Side-chain replacements in a nanobody against the tail terminator

Target, the tail terminator: MKPPDLHTLVAHHLAELLGVPVVSTRPEGDKVPPKFVRIISTGGAGRYGRVFQGIQLTISSYAGSAATARDLAMQVDEAMNGLPVSALPVSKVTGNTPSDDPDPDTQQARHTATYQLTTIIR

Starting nanobody, numbered sequentially along the chain: QVQLVETGGGLVQPGGSLRLSCTASGFTYSLSVDNWVRQAPGKGLEWLSGISSSGRNSYYVDSVKGRFTISRDNAKNTLYLQMNSLQPDDTAVYFCARVVYSSGYYDYGFEYWGQGTQVTVSS

Structure prediction before any mutation:
Amino acid sequence: MKPPDLHTLVAHHLAELLGVPVVSTRPEGDKVPPKFVRIISTGGAGRYGRVFQGIQLTISSYAGSAATARDLAMQVDEAMNGLPVSALPVSKVTGNTPSDDPDPDTQQARHTATYQLTTIIR
Amino acid sequence: QVQLVETGGGLVQPGGSLRLSCTASGFTYSLSVDNWVRQAPGKGLEWLSGISSSGRNSYYVDSVKGRFTISRDNAKNTLYLQMNSLQPDDTAVYFCARVVYSSGYYDYGFEYWGQGTQVTVSS
Repeated sequence: MKPPDLHTLVAHHLAELLGVPVVSTRPEGDKVPPKFVRIISTGGAGRYGRVFQGIQLTISSYAGSAATARDLAMQVDEAMNGLPVSALPVSKVTGNTPSDDPDPDTQQARHTATYQLTTIIR
Repeated sequence: QVQLVETGGGLVQPGGSLRLSCTASGFTYSLSVDNWVRQAPGKGLEWLSGISSSGRNSYYVDSVKGRFTISRDNAKNTLYLQMNSLQPDDTAVYFCARVVYSSGYYDYGFEYWGQGTQVTVSS
């Protein structure tokens, strides 16, 4: 049985709820939107029993200032914690509080959090 | 072969209106966030507006808020930008750009751009 592609499902879910681009590859040069969210799959527990899979997503919220990046990150956090009551096959989400994490290469304001998601396989 | 094609550009007088369209074809999955971006002569890209897959949530930059309206018709695979109260500094090539969300295959970044359509606002 193939596990669901939760990385992409979550990315679309966030983009739909927040109305901002959600990307896996950071936009470069002048192709940077004023606000966007970057999501990277950073591992996870893998398959657990017959019905569960754990994945880990690191999510960075970019905006024009640290304050607006924090606001976007808190909206992401609310959306992530709402996943178990959504239509997505996610039964549990845990994560840390988004923290100030300016991009070291571009100096763009961003806030970052990491989330562990448990999916239902079946 | 995936494709985005912009139409509806042209010459218009100050204060006028235009409606741009961006028609998508060849995409296997239609879940996307679509955006309008412009480039004035000799300038960098300016992001204007974006819209969620369902069309329910959108953003605008301050310079176009109240004058431009983004919308999409998913049955026609078409993105729109209604531009009102156009001024000479709205003169630019206008592009649509798309992030696509498909299971297991495509990276979701701004890999998909149209060719652009010229909008010229002058007396």

All structures here, and all gains, losses and neutral effects, are computational estimates rather than measurements.

1. Would the E111F variant be expected to bind the target less well than the starting design? No; better binding is predicted. In the binder's CDR3 loop, E111 has no steady partner, whereas F111 rests against target P21, V23, P27 and P33. This nonpolar patch probably suits an aromatic ring better than a charged carboxylate. E111F is carried forward.

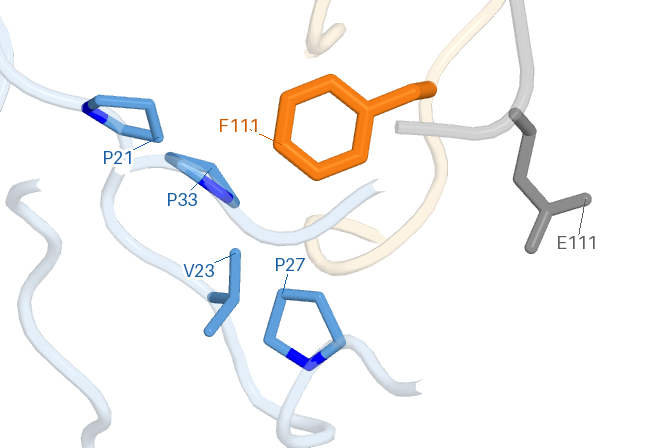
E111F beside target P21, V23, P27 and P33, with the old side chain gray, the new one orange and the target's residues blue. In every panel, a dashed line is a polar contact in that particular model; the text follows the consensus of the predictions, so the two can differ.

2. Would L31R/S52V/V99W hurt how this binder sticks to the target? No, it is predicted to help. In CDR3, V99 meets only target P21, while the larger W99 also covers A15 and V22. V52 in CDR2 keeps the contact with target E16, and R31 in CDR1 only grazes target H12, where leucine packed. Added nonpolar contact may help, but the pose also shifts, and no single replacement can take the credit. All three are kept.

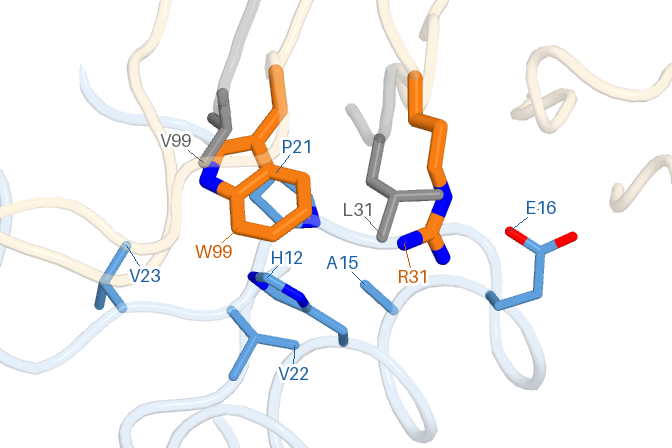
V99W and L31R with target H12, A15, E16, P21, V22 and V23.

3. Were the binder to carry S58T, how would it fare relative to the best design so far? Likely on par. Neither serine nor threonine at this CDR2 position makes steady contact with the target, so the extra methyl group presumably has nothing to engage. The variant is set aside.

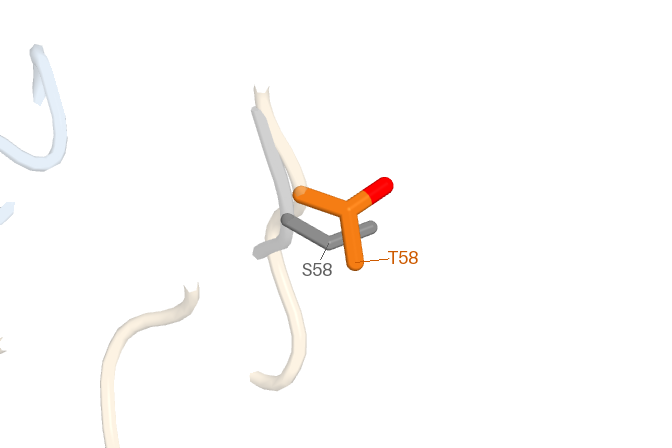
S58T, with no target residue close enough to be drawn.

4. Would D107T/Y108E/F111M be expected to bind less well than the best design so far? Yes, far weaker binding is predicted. Among these CDR3 residues, D107 only brushes target S24, but Y108 lies against target H7, T8, A11, V22, V23, S24 and I39, and F111 covers the proline-rich patch. The variant cannot be placed reliably on the target. A charge in the largely nonpolar site of Y108 is a plausible cause, though it is not isolated.

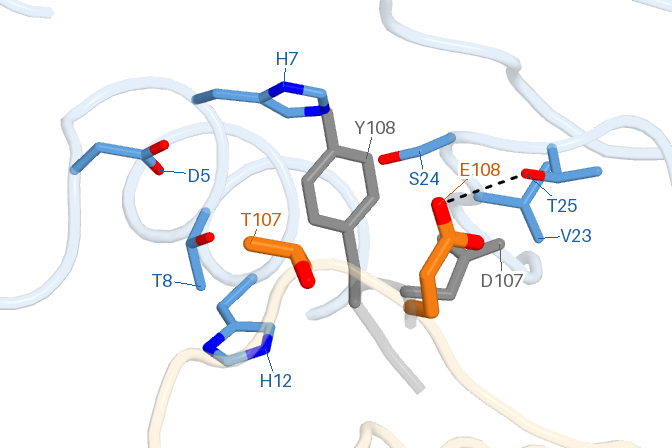
Y108E and D107T near target H7, T8, H12, V23 and S24.

5. Would F111E hurt the binder's hold on the target? Yes, it is predicted to hurt badly. Restoring glutamate removes the ring that meets target P21, V23, P27 and P33, and no dependable pose emerges. As the only change, it supports the inference that this patch favors a hydrophobic partner over an acidic one.

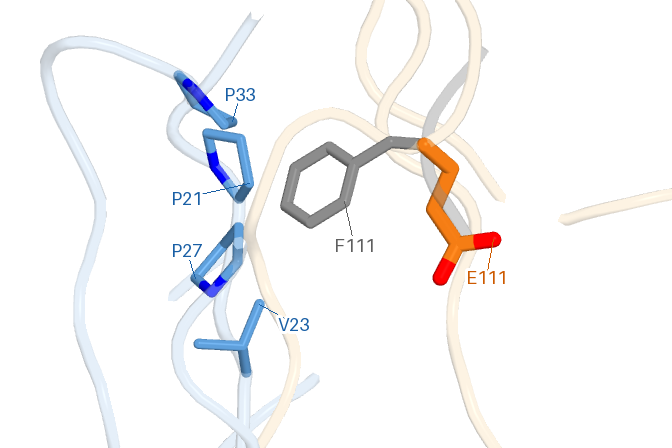
F111E laid onto the earlier pose, beside target P21, V23, P27 and P33.

6. Were CDR3 to carry S102R/S103Y/D107S, how would the binder fare? Likely worse than the best design so far. The backbone of S102 hydrogen-bonds to target H12, which R102 merely skims. Y103 leans on that histidine more than serine did, and position 107 stays marginal. Binder Y101 also loses its bond to the backbone of target E16, so lost hydrogen bonds may outweigh the added packing.

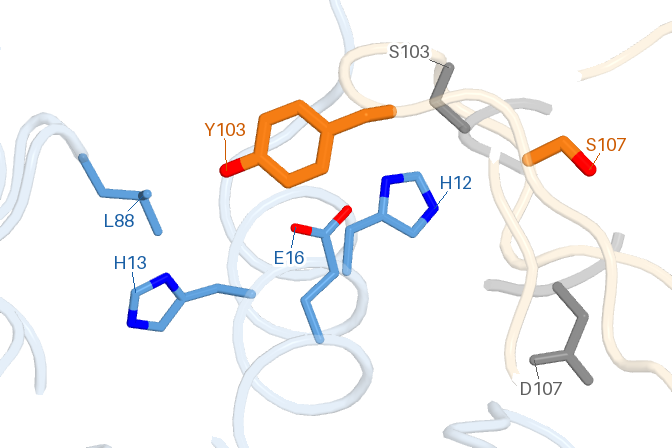
S103Y and D107S with target H12, H13, E16 and L88.

7. Would W99V/Y101K/S103H be predicted to bind less well than the best design so far? Yes, much weaker binding is expected. Beforehand, W99 covers target A15, P21 and V22, Y101 meets target H12 and hydrogen-bonds to E16, and S103 is peripheral. The variant has no trustworthy pose. Removing two aromatic CDR3 side chains while adding a charge may be too much, but their effects cannot be separated.

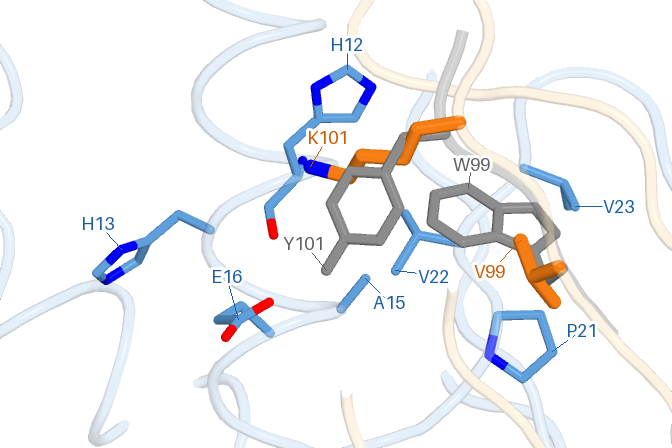
W99V and Y101K laid onto the earlier pose, near target H12, A15, E16, P21 and V22.

8. Would V33I/S103D/F111D hurt how the binder sticks? Yes, a large loss is predicted. V33 in CDR1 normally sits against target A15, G19 and V20, while S103 grazes target T8 and H12. The new contacts cannot be modelled with confidence. D111 is the natural suspect, since an acid facing the proline-rich patch is already very costly in F111E; the effect of I33 remains unknown.

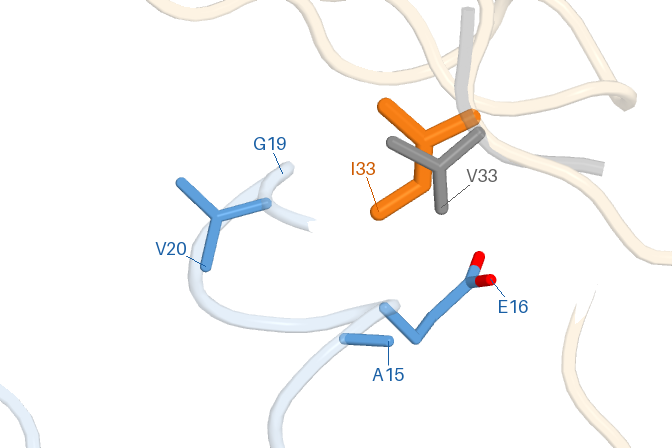
V33I laid onto the earlier pose, beside target A15, E16, G19 and V20.

9. With D107W alone, how would the binder compare with the best design so far? Likely far worse. D107 makes only glancing contact with target S24, yet the tryptophan variant finds no reliable placement. That contact does not explain so large a loss; perhaps the small, polar aspartate supports the shape of CDR3 next to Y108.

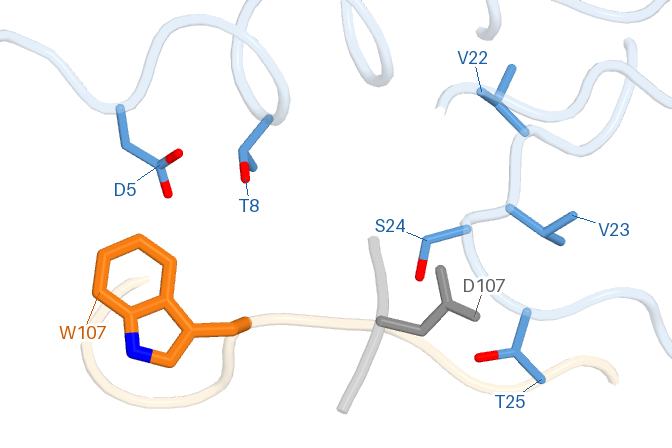
D107W laid onto the earlier pose, near target T8, V23, S24 and T25.

10. Would weaker binding be expected from Y59K/Y108V/F111R? Yes, far weaker binding is predicted than for the best design so far. Y59 in CDR2 lies along target L17, L18 and G19 and hydrogen-bonds to the target backbone, while Y108 and F111 supply broad packing. With all three rings gone, the pose is uncertain. Two positive charges and a short valine probably substitute poorly on these mostly nonpolar surfaces.

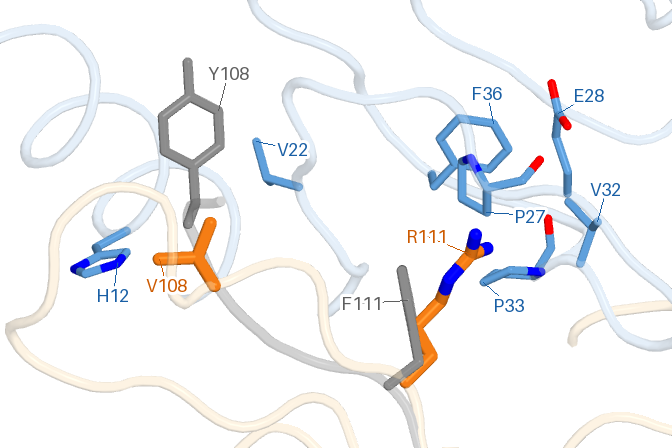
Y108V and F111R laid onto the earlier pose, with target H12, V22, P27, V32 and P33.

11. Would Y29D/G50P/S58T hurt the binder's grip? No, it is predicted to help. Position 29 in CDR1 has no steady contact either way. In CDR2, P50 grazes target G19 as glycine did, and T58 now brushes target L18 and G19. Elsewhere, framework W47 gains target V32 and P33, and binder R56 bonds to the backbone of target E16, although some other contacts disappear. The benefit therefore seems indirect, perhaps through proline restricting the backbone, given that S58T alone appears neutral. All three are carried forward.

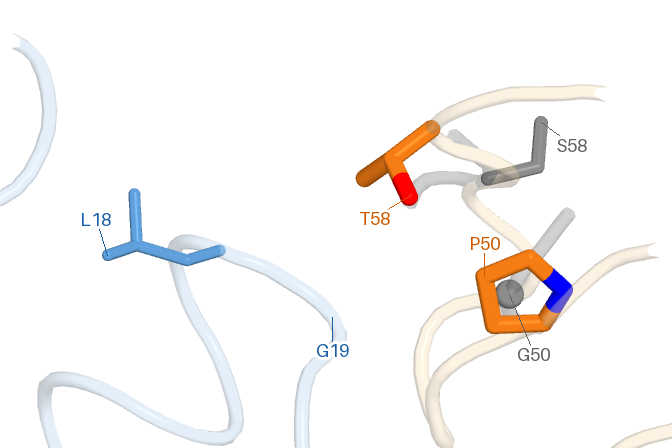
G50P and S58T beside target L18 and G19.

12. Were the binder to carry R31A/R56F/F111V, how would it fare? Likely worse than the best design so far. A31 sits more closely against target H12 than arginine did, but F56 loses the hydrogen bonds of R56 to the backbone of target E16 and L17. V111 no longer reaches target P21 and P33. Either loss could account for the decline, and the second suggests that position 111 needs size as well as hydrophobicity.

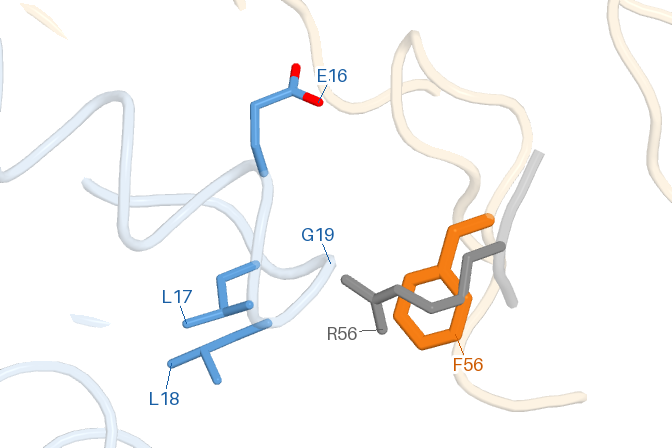
R56F with target E16, L17, L18 and G19.

13. Would R31F/S103T/Y106R be predicted to bind less well than the best design so far? Yes, much weaker binding is expected. F31 spreads over target H12, A15 and E16, where arginine made little contact. In CDR3, however, T103 loses the contact of S103 with target P4, and R106 loses the backbone hydrogen bond of Y106 to target S24. Binder V33 and W99 also leave target A15, so the new ring may be displacing useful contacts.

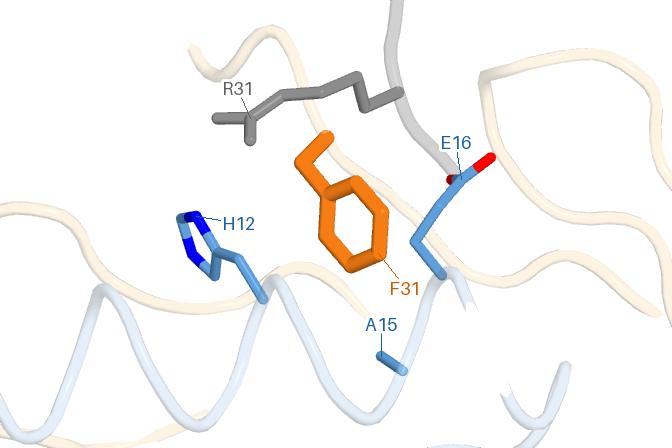
R31F beside target H12, A15 and E16.

14. Would S53G/Y101L/Y108L hurt how the binder sticks? No, no real effect is predicted. G53 gives up only a faint contact with target E16. L101 still meets target H12, and L108 retains target T8, A11, V22, V23 and S24, although the hydrogen bonds of both tyrosines vanish. Preserved nonpolar packing may suffice, perhaps aided by a new salt bridge between binder R31 and target E16. The best design so far stays unchanged.

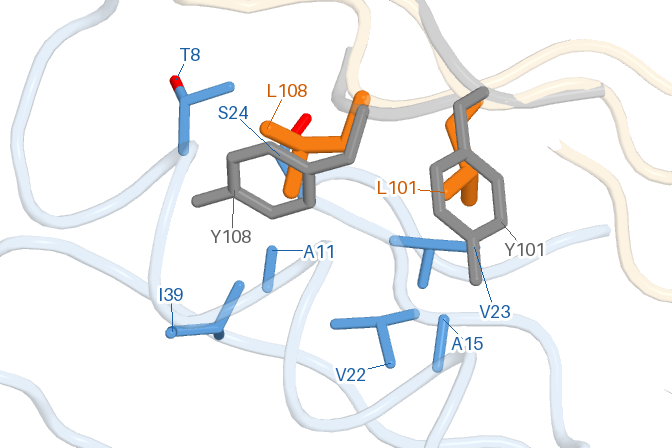
Y108L and Y101L with target T8, A11, A15, V22, V23, S24 and I39.

15. Were it to carry R31N/D107W/F111Y, how would the binder compare with the best design so far? Likely far worse. D107 by now rests on target V23 and S24 and hydrogen-bonds to the backbone of S24 and T25. W107 still bonds to target S24 and reaches H7 and I39, but gives up V23 and T25. N31 has no steady partner, and Y111 keeps target P21 and P33. The earlier result for D107W alone makes it the likeliest cause, despite its new contacts.

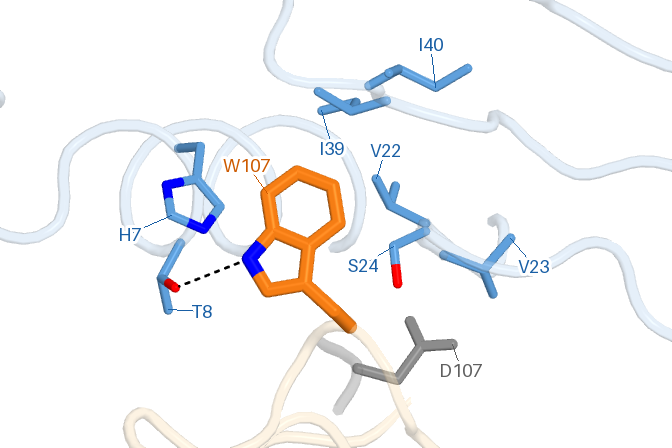
D107W among target H7, T8, V22, V23, S24 and I39.

16. Would V33R be expected to bind less well than the best design so far? Yes, far weaker binding is predicted. V33 fits against target A15, G19 and V20, and arginine in its place leaves no convincing pose. This small nonpolar site probably offers neither room for a long side chain nor a partner for its charge.

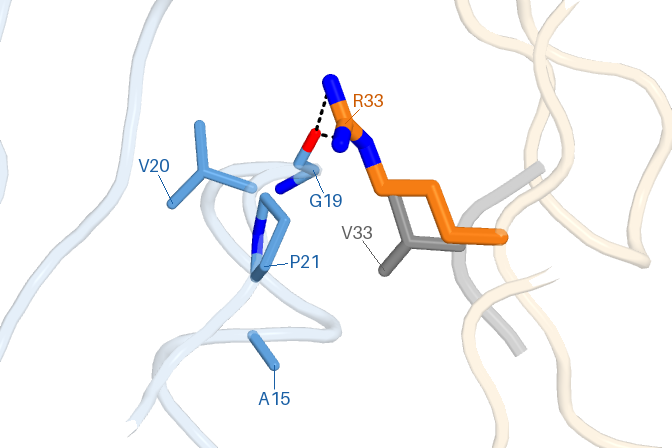
V33R near target A15, G19, V20 and P21.

17. Would W99I hurt the binder's hold? No, little change is predicted. Isoleucine gives up the contacts of tryptophan with target A15, P21 and V22 and settles against V23, while binder V33 picks up target P21. This nonpolar stretch appears to accept more than one packing arrangement. W99 is retained.

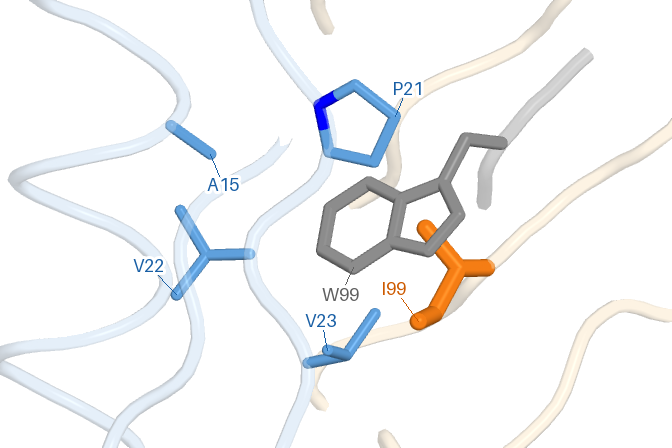
W99I with target A15, P21, V22 and V23.

18. Were the binder to carry V52S/W99L/F111A, how would it fare? Likely worse than the best design so far. S52 gains a hydrogen bond to target E16 but loses G19, L99 only skims target P21, V22 and V23, and A111 has no steady contact. The pose shifts, drawing binder V33 away from its usual partners. Reduced hydrophobic packing probably outweighs the new bond.

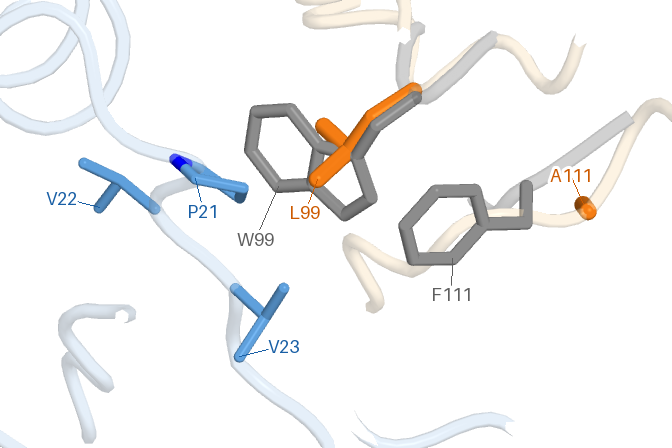
W99L and F111A beside target P21, V22 and V23.

The best design overall is variant 11, which carries Y29D/L31R/G50P/S52V/S58T/V99W/E111F. It is predicted to bind far better than the starting nanobody, with moderate confidence in the modelled interface.

Its sequence: QVQLVETGGGLVQPGGSLRLSCTASGFTDSRSVDNWVRQAPGKGLEWLSPIVSSGRNTYYVDSVKGRFTISRDNAKNTLYLQMNSLQPDDTAVYFCARWVYSSGYYDYGFFYWGQGTQVTVSS

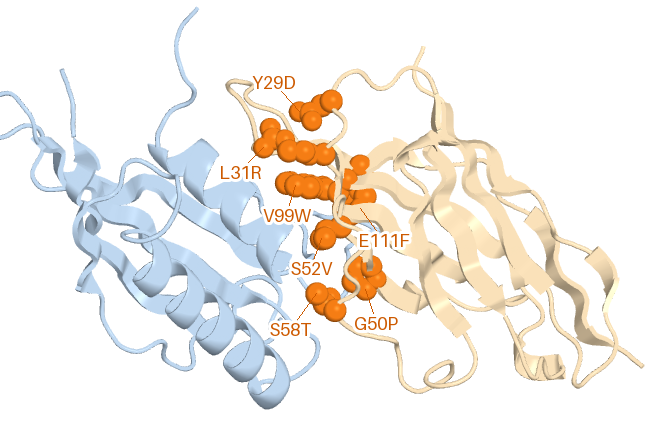
The final complex, with the target pale blue, the binder pale orange and side chains that differ from the start as orange spheres.

The predictions favor a binder that covers the target's nonpolar surface with CDR3. The clearest preference is for phenylalanine at binder position 111, against target P21 and P33. Positions 99, 101 and 108 suit sizeable hydrophobic side chains, which need not be aromatic: isoleucine at 99, or leucines at 101 and 108 alongside S53G, give comparable predictions. Aspartate suits position 107, where it bonds to the backbone of target S24 and T25.

Around this core, the favored design sets compact V33 against target A15, G19 and V20, V52 against target E16 and G19, and framework W47 against target V32, P33 and P34, while binder R56 bonds to the backbone of target E16 and L17. Y29D/G50P/S58T is favored as a group. The predictions argue against glutamate at 111, arginine at 33 and tryptophan at 107. Less directly, the combined variants caution against small or other charged residues at 111, charges at 101 or 108, and trading established backbone hydrogen bonds for extra aromatic contact.